# Tuning an antibody against a DUF5615 domain-containing protein

How can a binder cover a surface where aromatic rings sit beside charged side chains and exposed backbone? Burying nonpolar surface generally helps, but every polar group stripped of water needs a new partner. This site on a bacterial DUF5615 domain-containing protein poses that problem to an antibody Fv.

Target sequence: MSPKYLIDVNLPYYFSFWNNPEYIHQLDIERTAKDSDIWSYAQRGAMTIVTKDSDFSNRMLVSLPPPRVIHFRVGNITMKAFHSLVAGIWNEAIELSENYKLVVIFDDKIEAFN

Starting design: VH: QVQLVQSGAEVKKPGASVKVSCKASGYNFFFFQMHWVRQAPGQGLEWMGRINIFFNKIKYAPRLQDRVTMTRDTSTSTVYMELSSLRSEDTAVYYCARLQAFLYGDYWGQGTTVTVSS VL: DVVMTQSPLSLPVTLGQPASISCKSSQSLLDLDGVRALHWFQQRPGQSPRRLIYKASNRDSGVPDRFSGSGSGTDFTLKISRVEAEDVGVYYCMQDLNDIGTFGQGTRLEIK

Folding the sequences together gives this model.
Amino acid sequence: MSPKYLIDVNLPYYFSFWNNPEYIHQLDIERTAKDSDIWSYAQRGAMTIVTKDSDFSNRMLVSLPPPRVIHFRVGNITMKAFHSLVAGIWNEAIELSENYKLVVIFDDKIEAFN
Amino acid sequence: QVQLVQSGAEVKKPGASVKVSCKASGYNFFFFQMHWVRQAPGQGLEWMGRINIFFNKIKYAPRLQDRVTMTRDTSTSTVYMELSSLRSEDTAVYYCARLQAFLYGDYWGQGTTVTVSS
Amino acid sequence: DVVMTQSPLSLPVTLGQPASISCKSSQSLLDLDGVRALHWFQQRPGQSPRRLIYKASNRDSGVPDRFSGSGSGTDFTLKISRVEAEDVGVYYCMQDLNDIGTFGQGTRLEIK
């Protein structure tokens, strides 16, 4: 079974919303992989990249899926605040990602792009 | 069902080489790493190295890196470990194991006994 | 060049009693991302090894909850809250900081 979501290195490894086999964290793929390597991996697996890095979302805007991207565009927030944010929006973000190539999550809104 | 099936036992003379195969099935071979671990008789486990299948990137245990070569064949879902310049202390059971992706569990081959004797 | 030291090397235990195995590394196993690169394996007699605990404290799927792992940067512990006959075997810690693996020497758990 292939994972459906790829969690990039800048997001928490231990996190309740991605602690099942649908998710693979970059640390479990290749810790030092470049962004281009992660893109290729996700593309081959038809995955959605979950990231804080605008480089993935910028690339997604000019590309066709796969891969898809969920981009957390939030400031420096505590783990508690991040958990609360994700708890409020994760189901919606996943649902949007099924139909949009890019989903951008802000601390007060969520936007989706094709 | 995930399975790792290794090649059969080998008897080798000192100075020869051995190549052990590990055929994977029941999962998407391309997206996971494969590790090699050996165990000499009555001894503990020794990590030998790992290969990232997708990127074809390899890390070897430093004390073995001059003698070990790991390769993969994605068309047959098979990894290989070759150990050259064999010595009697290389007598061991050699395991392949899928250990990456901790949330997916670990899977081990049945082991391949390599005996190095004159 | 990380050295992994387990203690004890032999651990006779009465059925139903707790067991504790220590693993000490020569350097911190906390990686740059805050993840502890320490894992625990079990090898029952005549079998291939099996991972019990990954990243210091996380049980693998199907591992009984009587197994638990804990630890800090250099000092790690595997605990079995109530030893059962099926727990007989050799237990190994393993570090993989910087993608280079090293096993401890092993701890042989026996029922006395």

All structures and outcomes here are computed predictions, plausible but untested by experiment. Binder residues are labelled VH or VL, and numbering runs sequentially along each chain rather than by an antibody scheme. Each variant is built on the current lead, initially the starting design, and its swaps are kept only if it ranks higher.

## Valine in place of VH Phe54

With valine in place of VH Phe54, the binder likely ranks below the current lead. In CDR-H2, the phenylalanine lies against Ser40, Tyr41 and Arg44 of a target helix, whereas valine reaches only Tyr41. The short side chain probably leaves too much of the helix uncovered.

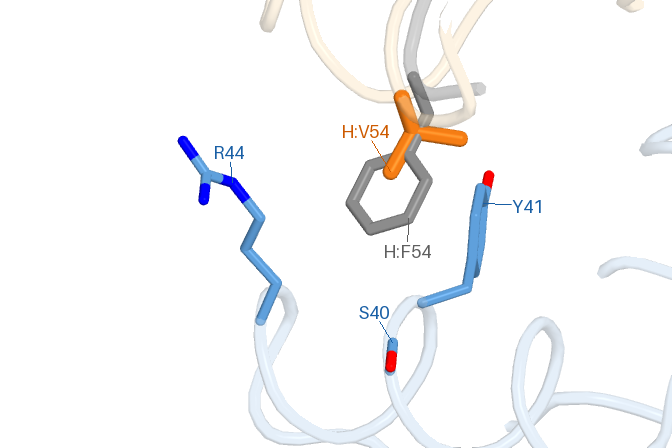
Valine (orange) in place of VH Phe54 (gray), with target Ser40, Tyr41 and Arg44 (blue). Here and below, any dashes link polar atoms that lie close in one sampled model; a bond that most other predictions lack is treated as absent in the text.

## Tryptophan in place of VH Phe31

Tryptophan in place of VH Phe31 gives a looser predicted hold than the current lead's. At this CDR-H1 position, either residue meets target Tyr41, Arg44, Gly45 and Met47 and makes a backbone hydrogen bond to Tyr41. The contacts leave the loss unexplained, though the larger ring may fit less comfortably.

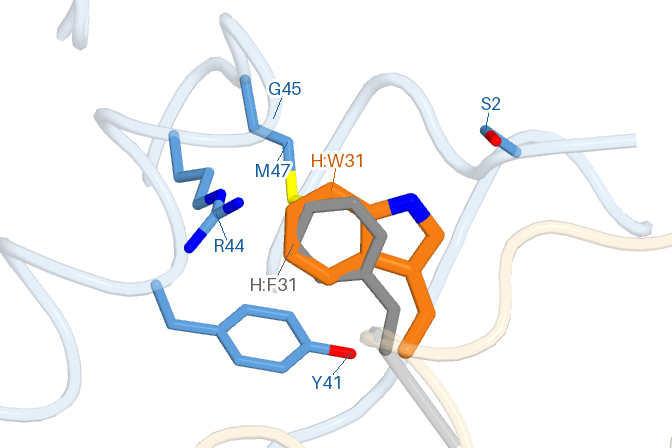
Tryptophan in place of VH Phe31, with target Tyr41, Arg44, Gly45 and Met47.

## Phenylalanine in place of VL Leu32

With phenylalanine in place of VL Leu32, modelled binding parallels the current lead's. The CDR-L1 leucine has no lasting partner, while the ring reaches target Val9 and Leu27. However, VL Asp33 loses its own contact with Leu27, which may cancel the gain.

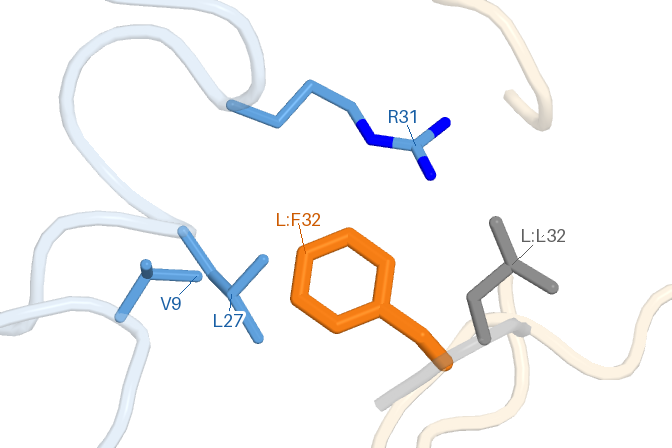
Phenylalanine in place of VL Leu32, with target Val9, Leu27 and Arg31.

## Proline in place of VH Phe102, glycine in place of VL Asn58

With proline in place of VH Phe102 and glycine in place of VL Asn58, the binder likely ranks alongside the current lead. The CDR-H3 phenylalanine only grazes target Tyr13 and Asp28, as the CDR-L2 asparagine does Tyr14. These faint contacts vanish, while VL Tyr54 gains packing and a hydrogen bond with target Asp28, perhaps in compensation.

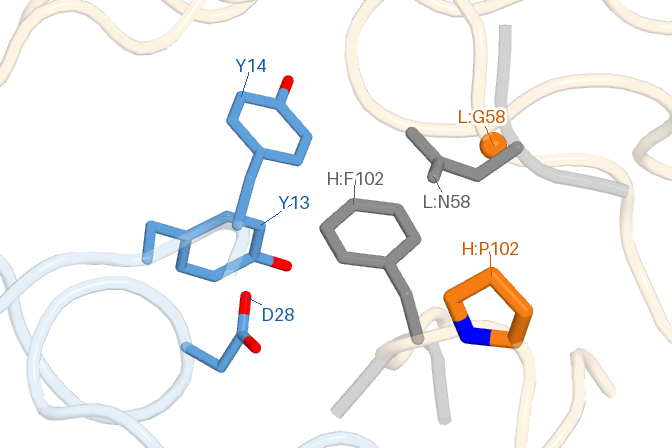
Proline in place of VH Phe102 and glycine in place of VL Asn58, with target Tyr13, Tyr14 and Asp28.

## Tyrosine in place of VH Phe30

Tyrosine in place of VH Phe30 leaves the predicted hold neither firmer nor looser than the current lead's. Either ring at this CDR-H1 position rests on target Arg44, and the added hydroxyl finds no evident partner.

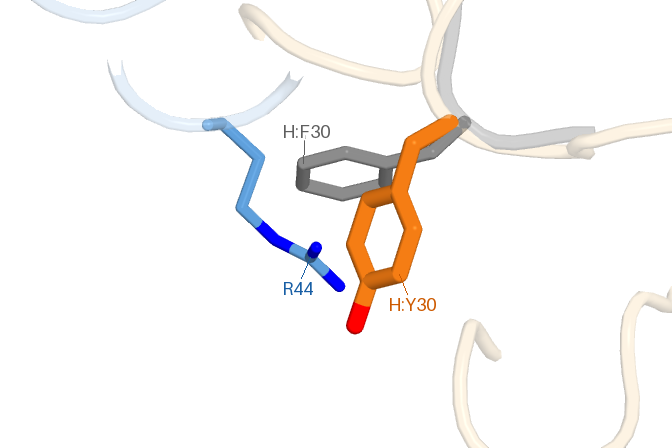
Tyrosine in place of VH Phe30, with target Arg44.

## Lysine in place of VH Asn52

With lysine in place of VH Asn52, computed binding roughly matches the current lead's. The CDR-H2 lysine keeps the hydrogen bond to the backbone of target Ile29 and replaces the one to Glu30 with a salt bridge. Some packing is gained nearby, but VH Arg50 loses its bridge to Glu30 and VH Gln33 its bond to Ile29. The new charge seems mainly to redistribute interactions.

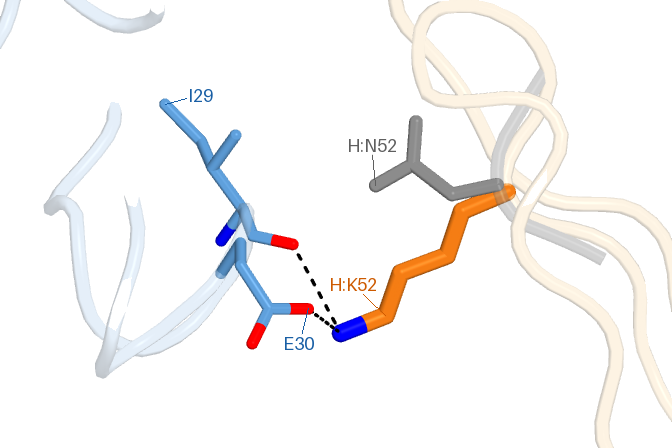
Lysine in place of VH Asn52, with target Ile29 and Glu30.

## Lysine in place of VH Tyr27, isoleucine in place of VH Phe54

With lysine in place of VH Tyr27 and isoleucine in place of VH Phe54, the binder likely ranks far below the current lead. Neither residue at VH 27, in CDR-H1, steadily touches the target. Isoleucine, like valine, keeps target Tyr41 but misses Ser40 and Arg44, and VH Phe31 loses its backbone hydrogen bond. Poorer helix coverage probably contributes, although the lysine may act indirectly.

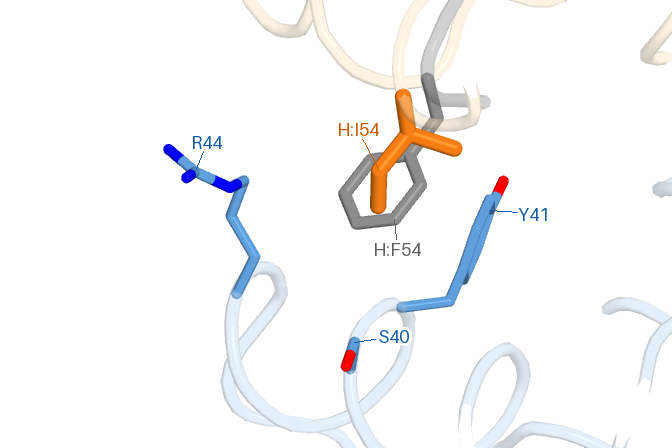
Isoleucine in place of VH Phe54, with target Ser40, Tyr41 and Arg44.

## Tyrosine in place of VH Phe31, aspartate in place of VL Asn58

Tyrosine in place of VH Phe31 and aspartate in place of VL Asn58 loosen the predicted hold relative to the current lead. Tyrosine adds hydrogen bonds to the backbone of target Arg44 and Gly45 but gives up Met47. VL 58 still skims target Tyr14, and VL Tyr54 gains a bond to Asp28. Extra hydrogen bonds may not repay lost nonpolar packing, though neither swap is isolated here.

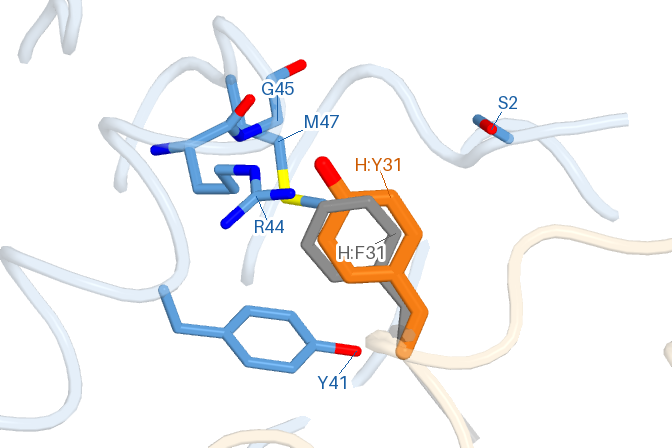
Tyrosine in place of VH Phe31, with target Tyr41, Arg44, Gly45 and Met47.

## Isoleucine in place of VH Phe31, valine in place of VH Asn52

With isoleucine in place of VH Phe31 and valine in place of VH Asn52, modelled binding falls short of the current lead's. Isoleucine keeps target Tyr41 and Met47 and adds Pro3, but loses Arg44 and Gly45. Valine cannot reproduce asparagine's hydrogen bonds to target Ile29 and Glu30. Either loss could be responsible.

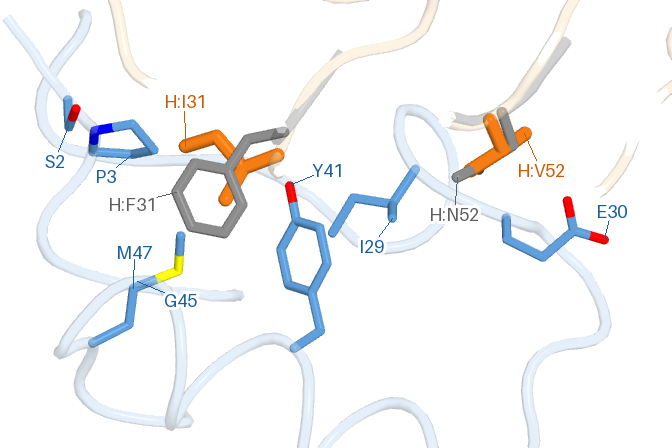
Isoleucine in place of VH Phe31 and valine in place of VH Asn52, with target Pro3, Ile29, Glu30, Tyr41 and Met47.

## Isoleucine in place of VH Phe30

With isoleucine in place of VH Phe30, the binder likely ranks above the current lead. Isoleucine leans on target Arg44 as the ring does, so the local contact does not explain the gain. Elsewhere, VH Phe102 settles against target Tyr13 and Asp28, suggesting a small adjustment across the interface. This variant becomes the current lead.

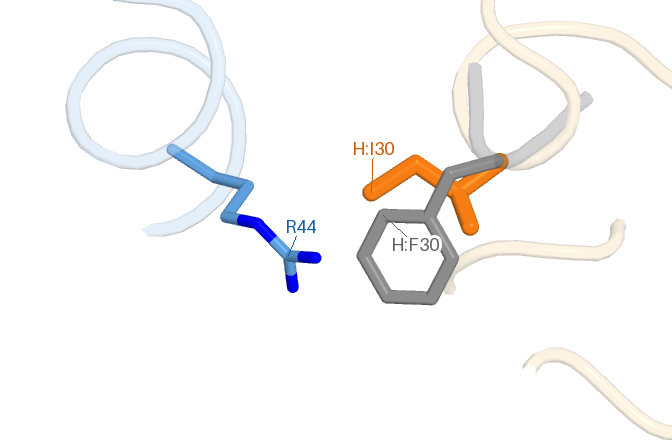
Isoleucine in place of VH Phe30, with target Arg44.

## Alanine in place of VH Asn28, glutamine in place of VL Asp33

Alanine in place of VH Asn28 and glutamine in place of VL Asp33 give a firmer predicted hold than the current lead's. In CDR-H1, alanine sits against target Ser2, which asparagine only brushes. In CDR-L1, glutamine keeps the contact with target Leu27 and hydrogen-bonds to the backbone of Val9. Unlike aspartate, its side chain can donate to a carbonyl, which may help, though the credit cannot be divided. Both swaps are kept.

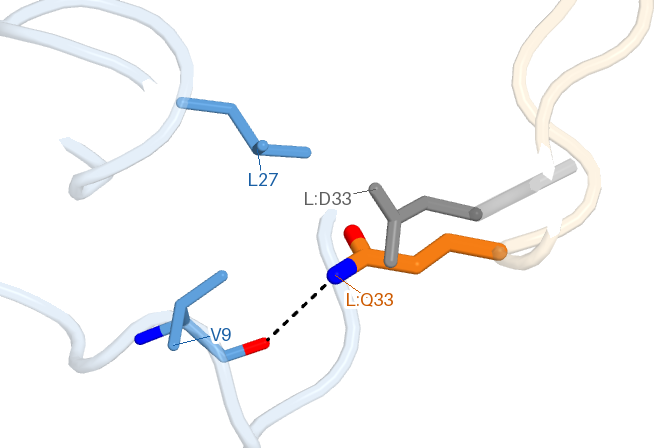
Glutamine in place of VL Asp33, with target Val9 and Leu27.

## Histidine in place of VH Phe31

With histidine in place of VH Phe31, computed binding trails the current lead's. Histidine retains the backbone hydrogen bond but loses phenylalanine's contacts with target Ser2 and Gly45, and VH Ile30 parts from Arg44. The smaller, more polar ring probably fills this spot less well.

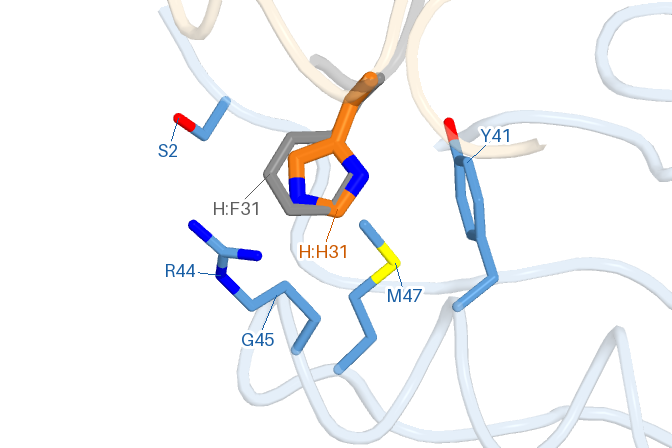
Histidine in place of VH Phe31, with target Ser2, Tyr41, Arg44, Gly45 and Met47.

## Glutamate in place of VH Phe31, tyrosine in place of VH Phe55

With glutamate in place of VH Phe31 and tyrosine in place of VH Phe55, the binder likely ranks far below the current lead. Glutamate hydrogen-bonds to target Ser2 and keeps the backbone bond to Tyr41, but all the ring's packing disappears. The CDR-H2 tyrosine preserves contacts with target Glu30, Asp37 and Tyr41 and adds a bond to the Asp37 backbone. That makes glutamate the likelier cause, since a carboxylate is costly to remove from water.

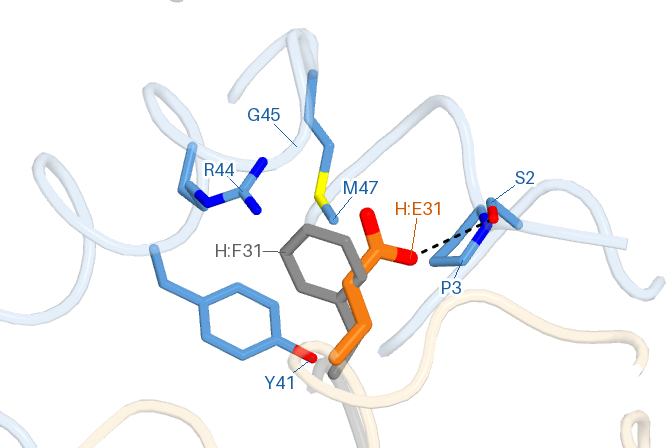
Glutamate in place of VH Phe31, with target Ser2, Tyr41, Arg44, Gly45 and Met47.

## Glycine in place of VH Leu103, aspartate in place of VL Gly34

Glycine in place of VH Leu103 and aspartate in place of VL Gly34 make the predicted hold far firmer than the current lead's. The CDR-H3 leucine's contacts with target Asn19 and Asn20 give way to a glancing touch on Pro21, and the CDR-L1 aspartate scarcely reaches Tyr14.

The gains lie elsewhere: VH Phe32 meets target Pro3, VH Phe102 meets Asn19, and VL Gln33 meets Pro12. Removing bulk may let neighbours seat more closely, or aspartate may reshape its loop. Both swaps are kept.

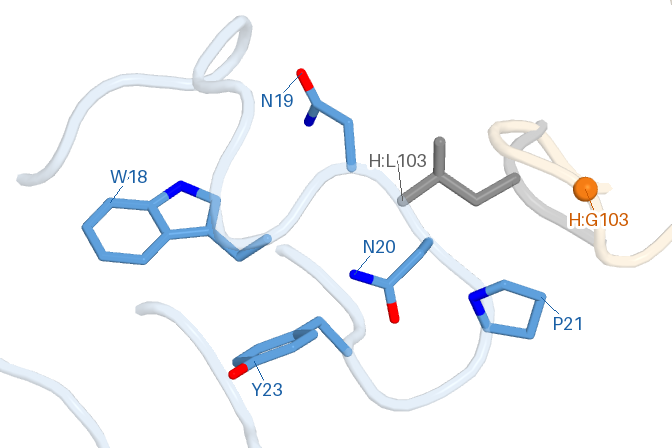
Glycine in place of VH Leu103, with target Asn19, Asn20 and Pro21.

## Leucine in place of VH Phe102, tyrosine in place of VH Gly103

With leucine in place of VH Phe102 and tyrosine in place of VH Gly103, modelled binding underperforms the current lead's. Tyrosine covers target Asn19, Asn20 and Pro21, but leucine loses phenylalanine's contacts with Tyr13, Tyr14 and Asn19. Despite new interactions with target Asp28, VH Phe32, VH Tyr104 and VL Gln33 also shed contacts, consistent with renewed crowding at VH 103.

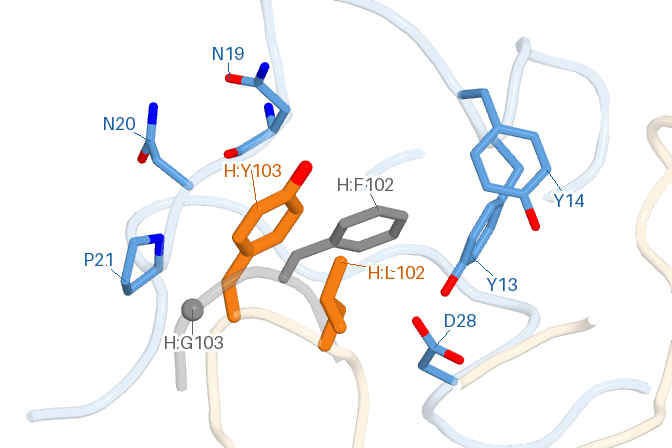
Leucine in place of VH Phe102 and tyrosine in place of VH Gly103, with target Tyr13, Tyr14, Asn19, Asn20 and Pro21.

## What this target wants

The best design carries VH Ala28, Ile30 and Gly103 with VL Gln33 and Asp34, and its predicted binding ranks far above the start's.

Final design: VH: QVQLVQSGAEVKKPGASVKVSCKASGYAFIFFQMHWVRQAPGQGLEWMGRINIFFNKIKYAPRLQDRVTMTRDTSTSTVYMELSSLRSEDTAVYYCARLQAFGYGDYWGQGTTVTVSS VL: DVVMTQSPLSLPVTLGQPASISCKSSQSLLDLQDVRALHWFQQRPGQSPRRLIYKASNRDSGVPDRFSGSGSGTDFTLKISRVEAEDVGVYYCMQDLNDIGTFGQGTRLEIK

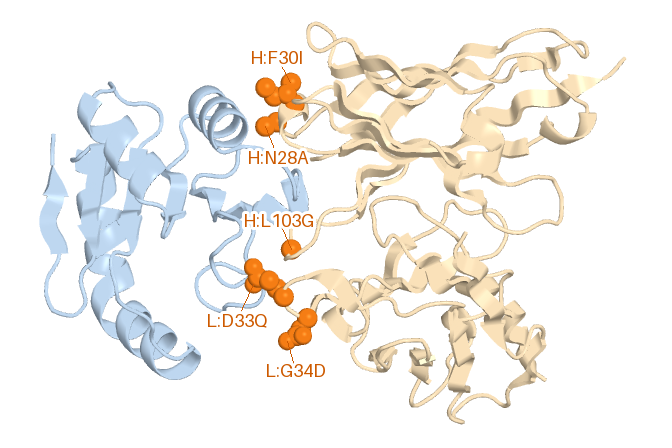
The final complex, with the target pale blue, the binder pale orange and side chains that differ from the start as orange spheres.

The predictions favor phenylalanine at VH 31 and 54, covering the target helix around Tyr41 and Arg44 alongside VH Ile30 and Phe55. VH Phe102 and VL Val35 cover target Tyr13 and Tyr14, while VH Tyr104 engages Pro21 and Tyr23. Small residues at VH 28 and 103 are favored, though only as parts of paired swaps.

In the favored design, amides satisfy exposed target backbone: VL Gln33 at Val9, Leu11 and Tyr13, and VH Gln33 and Asn52 at Ile29. Charges are matched too, with VH Arg50 facing target Glu30, VL Lys55 facing Asp28 and VL Asp31 facing Arg31.

The predictions argue against short branched side chains at VH 54, larger or more polar ones at VH 31, and probably bulk at VH 103. They also caution against trading a well-seated ring for extra hydrogen bonds.